The starting design was a nanobody aimed at a polymerase nucleotidyl transferase domain-containing protein from Archaea; the target sequence used may be one domain of the full protein. Both chains are numbered sequentially as shown, not by an antibody numbering scheme.

Target sequence: MVRFSILFKNENLSKIIEFFLQNPSVELNQTELGRKLKMSKMTIIKWLSFLAKKEIINIKKMEVSNLCSLNKGKPLVKQLKILNNLMDVEELEDKFRDLSVNIQIYMYGSAARGEDVEDSDVDLLVVSDYLNSGGRAVSKKRPREVAGDRIISEIGELSKKIRREIKPVFFTSSEWINMEKNDKAFYERVEKDKIEILKLRWI

Starting nanobody sequence: EVQLVESGGGLVQAGGSLGLSCSASGLNFRFYEHGWYRQAPGKQREFVARIDYFGNTDYADTVKGRFTISRDNAKNTVYLQMNSLKPEDTAVYYCSSSQGSSPRYWGQGTLVTVSS

Modelled complex:
């Protein structure tokens, strides 16, 4: 039985899960994992056995050591990766609330499909009709503030904080609709994959 | 209507320097990536330099260390500073803008001639 309360019941267990979700291509032995996570050999063995029984990780038995890796083929693990990726960008809503702009942000691409690897970009589609104003973001509280620069700088700062490349693309609503004609393959791929991260409305 | 207008091209001696500008209108400049491409007579257009929304830059190997791309979002202008010019740099230079894929908009180009 796999439930949140079982998978995340212990801090060390949660750190091991997070490590493999953030390092989906890694294959390493128990000793190396214990060193990387600063955990005792007994702790590592306990939780790897637990995760292997739940089919979250694979253990490949070798003559000298056991190699552990994320079970990327399991549908549940793919969903855990998507959840982890959404958590990485979740704070954008709070960062943008103070800008007082109408904005919609979607995650798409490999991160939205749970197929990303360590050096994959986190692709974001940013749609806002206020993008045409450049420095004219309509903030009644601060009309002189350049909200456009804030949007880009906040995304750049988050990228550094999570140590992942965030690759935004910016469109007005009409520009995005026009992409169906201008680059149909890109438009349809994004529309198929996209997951809404946030939708902020300003009155 | 989107317009990209290059300026600053001309004749310069080998070893010299030249600064190109590209003035953009009709697009939300801040939210585009901008770049420079060049085309010598009888050759295909080739990538020279690119600058993204964060100010990160990328250069063709043939110009690294000699060329610098920059952007001024307040003036809706992208620049290419070309130093240590060689006769091989002779080409028509084109400004470009894109929204996360291949260039969508192009300028008409400005000719740079580097004499030996």
């Amino acid at each position: 039985m796999v439930r949140f309360s079982i998978l995340f019941k212990n801090e060390n267990l949660s750190k091991i899960i997070e490590f493999f979700l953030q390092n989906p291509s890694v294959e390493l032995n128990q000793t190396e994992l214990g060193r990387k996570l600063k955990m005792s050999k007994m702790t590592i063995i306990k939780w790897l056995s637990f995760l292997a029984k739940k089919e979250i990780i694979n253990i490949k038995k070798m003559e000298v050591s056991n190699l552990c890796s994320l079970n990327k083929g399991k549908p549940l693990v793919k969903q855990l990766k998507i959840l982890n990726n959404l958590m990485d960008v979740e704070e954008l809503e709070d960062k943008f609330r103070d800008l007082s702009v109408n904005i919609q942000i979607y995650m798409y691409g490999s991160a939205a499909r749970g197929e990303d690897v360590e050096d994959s970009d986190v692709d974001l589609l940013v749609v806002s009709d206020y993008l045409n104003s450049g420095g004219r973001a309509v903030s009644k509280k601060r009309p002189r503030e350049v909200a456009g620069d804030r949007i880009i700088s906040e995304i750049g700062e988050l990228s550094k904080k999570i140590r992942r490349e965030i690759k935004p693309v910016f469109f007005t609503s009409s520009e995005w609709i026009n992409m169906e004609k201008n680059d149909k393959a890109f438009y349809e791929r994004v529309e198929k994959d996209k997951i809404e991260i946030l939708k902020l409305r300003w009155i | 209507e989107v317009q990209l207008v290059e300026s600053g091209g001309g004749l310069v001696q080998a070893g010299g320097s030249l600064g190109l500008s590209c003035s953009a209108s009709g697009l939300n400049f801040r939210f585009y990536e901008h770049g420079w491409y060049r085309q010598a007579p009888g050759k295909q257009r080739e990538f020279v330099a690119r600058i993204d929304y964060f100010g990160n830059t990328d250069y063709a190997d043939t110009v690294k260390g000699r060329f610098t791309i920059s952007r001024d979002n307040a003036k809706n202008t992208v620049y290419l500073q070309m130093n240590s010019l060689k006769p091989e740099d002779t080409a028509v230079y084109y400004c470009s803008s894109s929204q996360g894929s291949s260039p969508r908009y192009w300028g008409q180009g400005t000719l740079v001639t580097v004499s030996s």

All structures and outcomes reported here were computed by a structure prediction model, and none has been tested in the laboratory.

In the starting model, all three CDR loops of the binder touched the target. In CDR1, binder N28 hydrogen-bonded to the backbone of target L131 and packed against L131 and G134. R30 formed a salt bridge with target D149 and lay against I152, F31 packed among L131, G148, I152 and F170, and Y32 hydrogen-bonded to E175. In CDR2, Y53 packed on target I152, P168 and F170, while F54 sat against I152, I155, G156 and P168. In CDR3, Q99 hydrogen-bonded to both the backbone of F170 and E175, and packed on F171. The site therefore combined a greasy surface, built from helix residues such as I152 and strand residues such as F170, with acidic residues at D149 and E175.

The first variant carried a single CDR1 change, F31→G. Under this change, binding to the target was predicted to be far worse. In the parent sequence, F31 filled space between target residues L131, G148, I152 and F170. Glycine has no side chain to put there, and the model no longer settled on a placement for the binder. The likely reason is the loss of a large aromatic group from a greasy part of the interface. The parent sequence was kept.

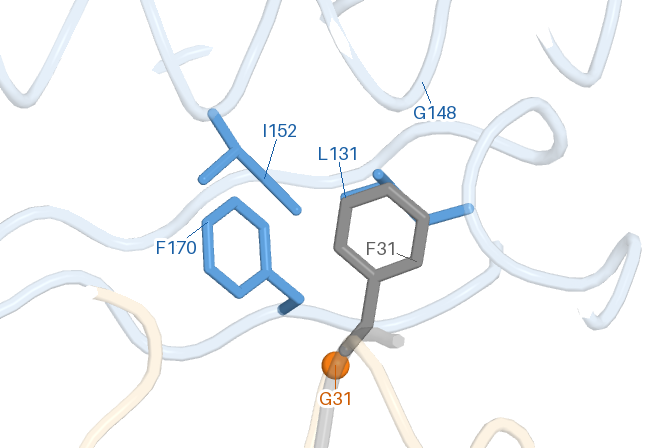
Close-up of F31→G, with the old side chain in gray, the new one in orange and target residues L131, G148, I152 and F170 in blue. In every panel, a dashed line is a polar contact in that particular model; the discussion ignores those that don't recur across predictions.

The next variant combined Y32→G in CDR1 with F54→I in CDR2. Put simply, the pair was predicted to make this binder stick to the target far less tightly. Before the changes, Y32 hydrogen-bonded to target E175, and F54 packed on I152, I155, G156 and P168. Afterwards, no reliable placement emerged. Glycine removed the tyrosine's polar ring entirely, whereas isoleucine stayed greasy but was smaller and not aromatic. The glycine may have been the costlier change, but the two were made together and the blame cannot be divided. Neither was carried forward.

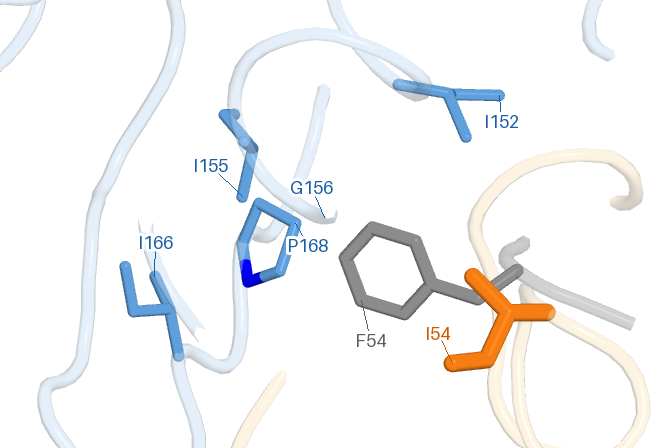
Close-up of F54→I beside target residues I152, I155, G156, I166 and P168.

R30→Q and F54→Y were then tried together. Against the parent sequence, this variant was predicted to lose on binding. The glutamine packed on target G148 and I152 and hydrogen-bonded to the backbone of D149, but the salt bridge that R30 had made with D149 was gone. Tyrosine at position 54 kept the packing of the phenylalanine and gained a hydrogen bond to the backbone of I166. A plausible reading is that losing the positive charge next to an acidic residue outweighed the new polar contacts, although the pairing leaves this unproven. R30 and F54 stayed in place.

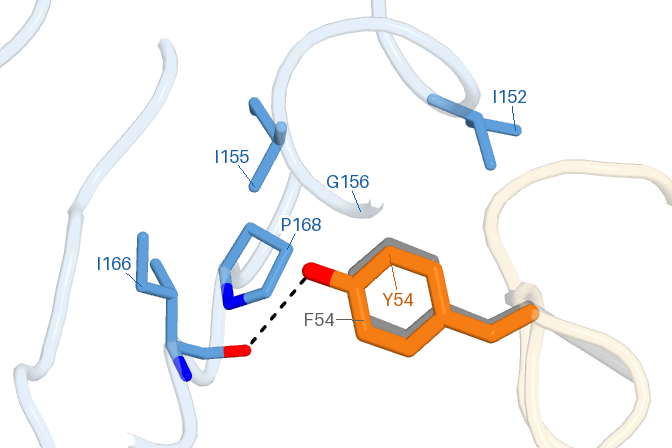
Close-up of F54→Y beside target residues I152, I155, G156, I166 and P168.

Another variant joined N28→E in CDR1 to Y53→K in CDR2. Under these changes, binding to the target was predicted to be about the same, though the binder adopted a different pose. N28 had been held to the backbone of target L131; its glutamate replacement made no lasting contact. Y53 had packed on I152, P168 and F170, while the lysine formed a salt bridge with E175, hydrogen-bonded to the backbone of F170 and packed on F171. The new charge pairing may have offset the lost contacts, but the shifted pose makes a residue-by-residue account uncertain. The parent sequence remained unchanged.

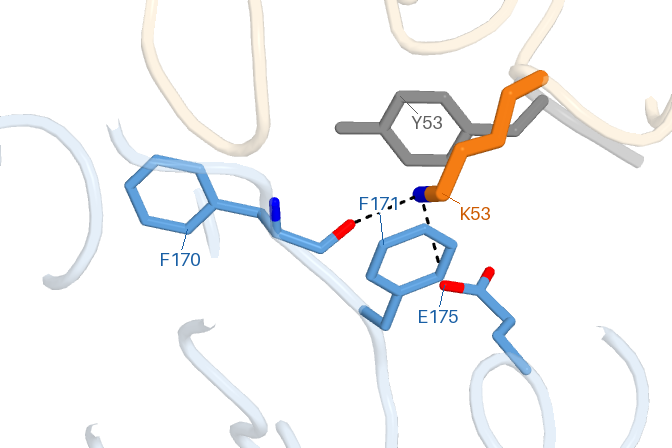
Close-up of Y53→K near target residues F170, F171 and E175, with the old binder laid onto the new pose.

The following variant tested Y53→M alone. Put simply, this change was predicted to make the binder stick to the target about as tightly as before. Methionine packed on the same target residues as the tyrosine had: I152, P168 and F170. Elsewhere, binder Q99 gave up its hydrogen bond to E175 and its packing on F171, and packed on V169 and F170 instead, while S101 came to rest on F186. Methionine is also large and greasy, which probably explains why it could stand in for tyrosine here. With no predicted gain, Y53 was retained.

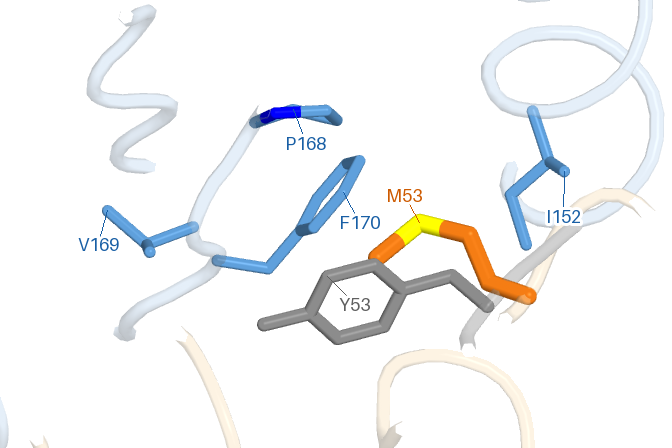
Close-up of Y53→M beside target residues I152, P168, V169 and F170.

R30→K in CDR1 was next combined with S101→P in CDR3. Against the parent sequence, this variant was predicted to win on binding. Lysine kept what arginine had provided, namely the salt bridge with target D149 and the packing on I152. At position 101, serine had made no steady contact, whereas proline packed on the aromatic ring of F186. That added greasy contact may have helped, but the changes were not separated, so neither can be credited alone. Both were carried forward, and K30 and P101 became part of the parent sequence.

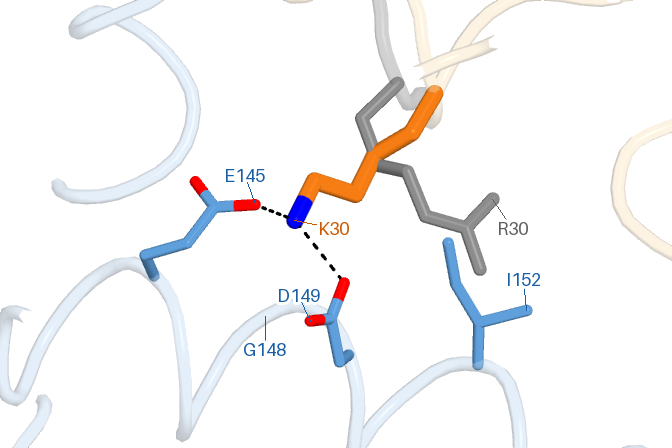
Close-up of R30→K beside target residues E145, G148, D149 and I152.

From this new parent came a variant with two neighbouring CDR1 changes, L27→N and N28→T. Under them, binding to the target was predicted to be worse. L27 had only grazed target G134 and G135, while its asparagine replacement hydrogen-bonded to the backbone of N132. N28 had hydrogen-bonded to the backbone of L131; the threonine packed on N132 instead. One possible cause is the loss of a greasy side chain at position 27, but the contacts do not settle the matter. L27 and N28 were kept.

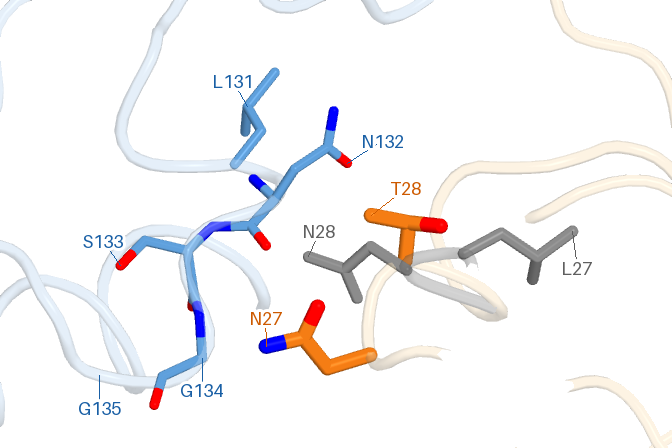
Close-up of L27→N and N28→T near target residues L131, N132, G134 and G135, with the old binder laid onto the new pose.

N28→T then returned, this time with S102→K in CDR3. Put simply, the pair was predicted to leave the binder sticking to the target about as well as before. Here the threonine hydrogen-bonded to the backbone of both L131 and N132, preserving the kind of contact N28 had made. S102 had no steady partner, and the lysine packed on target D183. Threonine is also small and polar, so it could plausibly replace asparagine. The result also casts more suspicion on L27→N in the preceding variant, without proving it. Neither change was adopted.

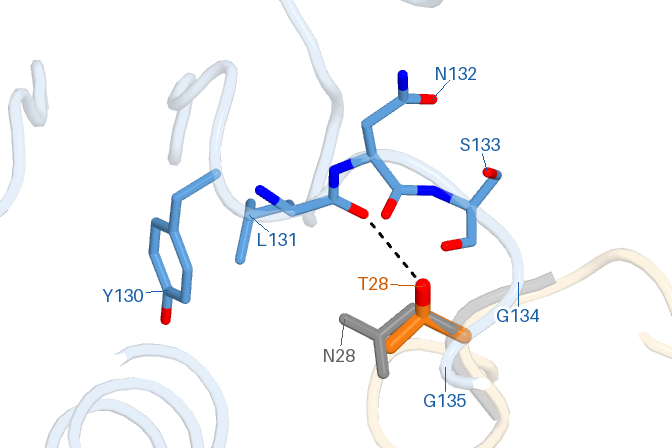
Close-up of N28→T beside target residues L131, N132, S133 and G134.

K30→N and Q99→W formed the next pair. Against the parent sequence, this variant was predicted to lose heavily on binding. K30 had formed a salt bridge with target D149 and packed on I152. Q99 had hydrogen-bonded to E175 and to the backbone of F170, and packed on F171. With both replaced, the model gave no dependable placement. Asparagine is uncharged and cannot form the salt bridge, while tryptophan is much bulkier than glutamine; either could have been responsible. K30 and Q99 stayed.

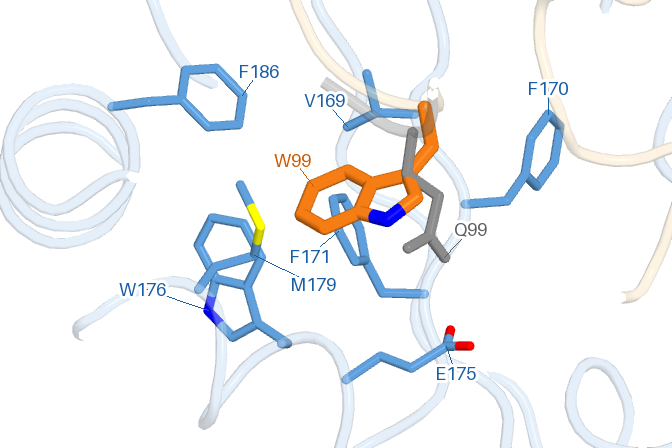
Close-up of Q99→W near target residues F170, F171, E175 and F186, with the variant laid onto the parent pose.

A single CDR2 change, F54→D, followed. Under it, binding to the target was predicted to be far worse. F54 had packed on I152, I155, G156 and P168, a largely greasy surface. Aspartate is small and negatively charged, and the predicted pose became unreliable. Placing a charge where an aromatic ring had packed against greasy residues is the probable cause. The parent sequence kept F54.

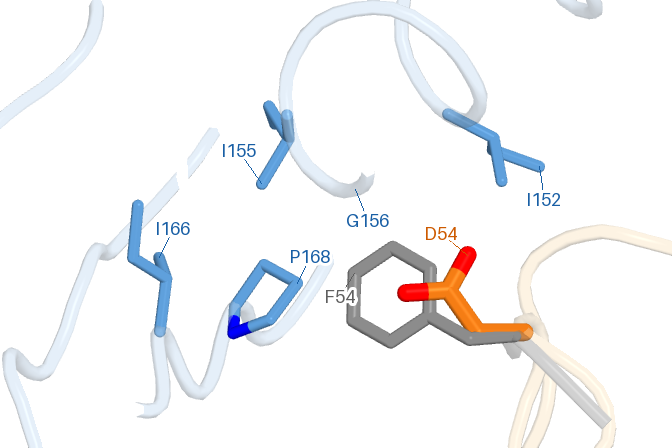
Close-up of F54→D near target residues I152, I155, G156 and P168, with the variant laid onto the parent pose.

S102→K was next examined by itself. Put simply, this change was predicted to leave the binder holding the target about as tightly as before. The serine had made no steady contact with the target, and this time neither did the lysine, even though it had packed on D183 when paired with N28→T. A side chain without a lasting partner would be expected to matter little. S102 was retained.

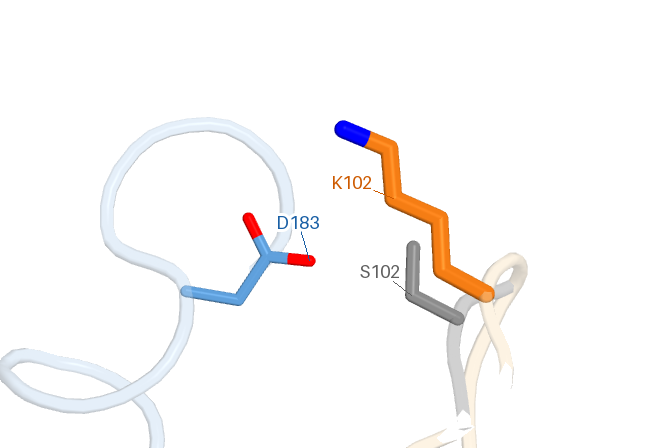
Close-up of S102→K and target residue D183.

The next variant paired N28→D in CDR1 with R104→K in CDR3. Against the parent sequence, it was predicted to lose by a wide margin. N28 had hydrogen-bonded to the backbone of target L131, and R104 had packed on N182; after the changes, the model found no trustworthy pose. Aspartate brings a negative charge that asparagine and threonine lack, whereas lysine keeps the positive charge of arginine. That makes N28→D the more natural suspect, but the pair was never split. Both original residues were kept.

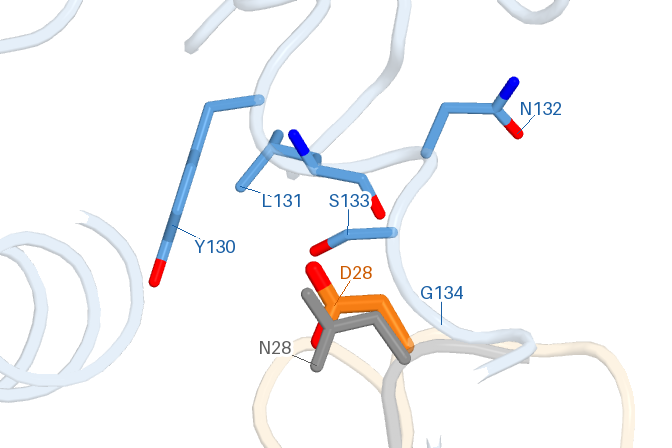
Close-up of N28→D near target residues L131, N132, S133 and G134, with the variant laid onto the parent pose.

Y53→M was then repeated in the improved parent. Under this change, binding to the target was predicted to be far worse. Y53 now packed on target P168 and F170, and with methionine the model lost confidence in where the binder sat. The same substitution had been roughly neutral in the starting design, so its effect evidently depended on the surrounding sequence. The contacts do not show why. Y53 remained.

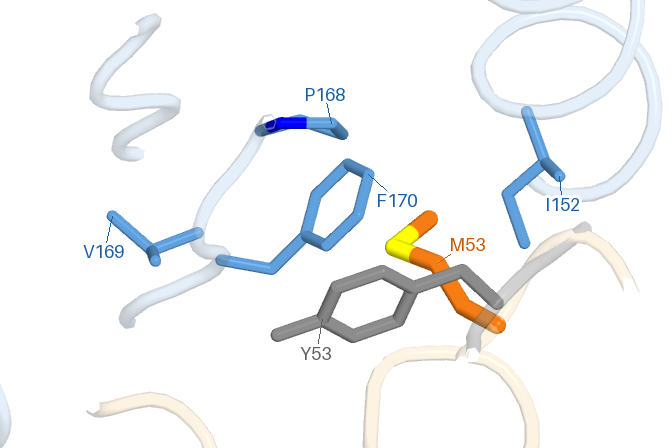
Close-up of Y53→M near target residues I152, P168, V169 and F170, with the variant laid onto the parent pose.

Y32→L tested the CDR1 tyrosine on its own. Put simply, this change was predicted to make the binder stick to the target less tightly. In the current parent, Y32 made only slight contact with target E175, and leucine made no steady contact at all. Leucine has no polar group to offer an acidic neighbour, which may account for part of the loss. Y32 was kept.

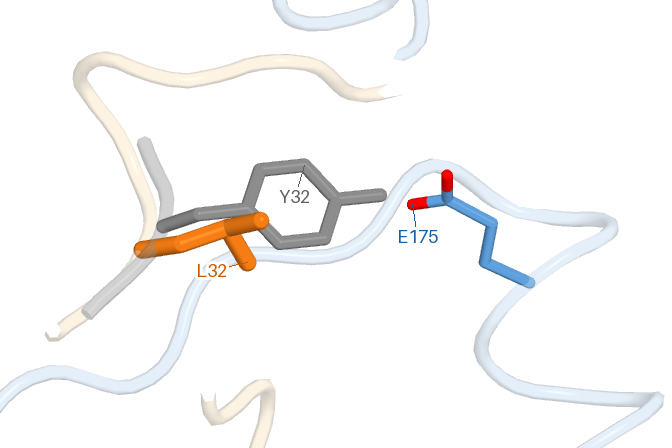
Close-up of Y32→L and target residue E175.

G100→A in CDR3 added only a methyl group. Against the parent sequence, it was predicted to lose on binding. G100 had lightly touched V169, F171 and F186, and the alanine packed more firmly on F186. The extra contact therefore does not explain the outcome; the added bulk or reduced flexibility of the loop might. Glycine was retained.

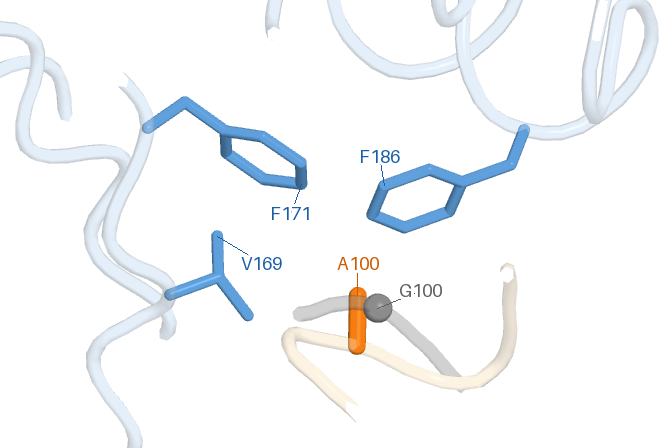
Close-up of G100→A beside target residues V169, F171 and F186.

Y53→V brought another change at the same CDR2 position. Under it, binding to the target was predicted to be better. Y53 had packed on P168 and F170, while the smaller valine packed on F170 alone. Fewer contacts would not by themselves suggest a gain, and the earlier results with lysine and methionine at this position offer no simple rule. V53 was carried forward.

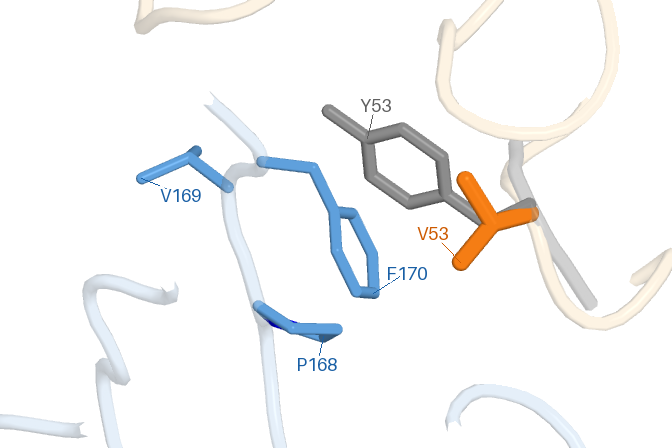
Close-up of Y53→V beside target residues P168, V169 and F170.

This last variant was the overall best. It differed from the starting design by R30→K, Y53→V and S101→P, and its binding was predicted to be far better, with moderate confidence in the modelled interface.

Final nanobody sequence: EVQLVESGGGLVQAGGSLGLSCSASGLNFKFYEHGWYRQAPGKQREFVARIDVFGNTDYADTVKGRFTISRDNAKNTVYLQMNSLKPEDTAVYYCSSSQGPSPRYWGQGTLVTVSS

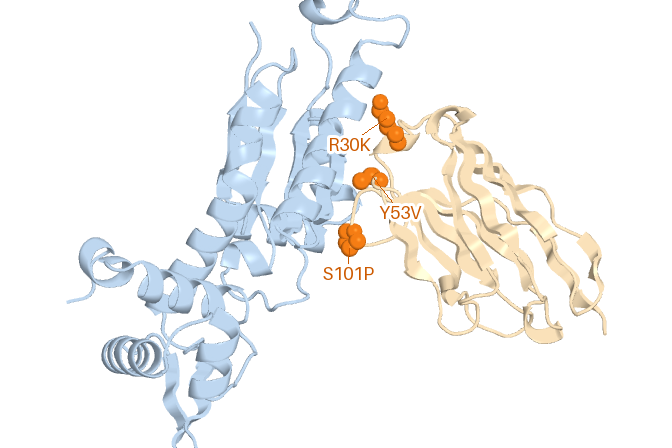
The whole final complex, with the target in pale blue, the binder in pale orange and the side chains that differ from the starting design shown as orange spheres.

In the final model, binder K30 kept its salt bridge with target D149 and also reached the backbone of E145. F31 and F54 filled the greasy surface around I152, and Q99 still bonded to E175 and the backbone of F170.

Taken together, the predictions favor a binder that sets aromatic side chains against the greasy surface around I152, I155, P168 and F170. Positions 31 and 54 carry much of this: removing the ring at 31 or placing a negative charge at 54 was predicted to be very costly. Position 30 appears to want a positive charge facing D149, since arginine and lysine both kept the salt bridge, while the uncharged replacements appeared only in weaker pairs. Tyrosine is favored at 32, near E175, over leucine.

In CDR3, glycine is favored at 100, and a polar glutamine at 99 suits the mix of E175 and the F170 backbone, though tryptophan there was tested only alongside another change. Proline at 101 offers a greasy contact with F186, but its benefit was never separated from that of K30. Position 102 seems permissive. Position 28 accepted threonine in one pair, while aspartate is best avoided until tested alone, as is replacing R104.

Position 53 calls for the most caution. Valine was favored in the final setting, yet methionine went from neutral to very poor as the surrounding sequence changed, so substitutions there are best judged again whenever the rest of the binder changes.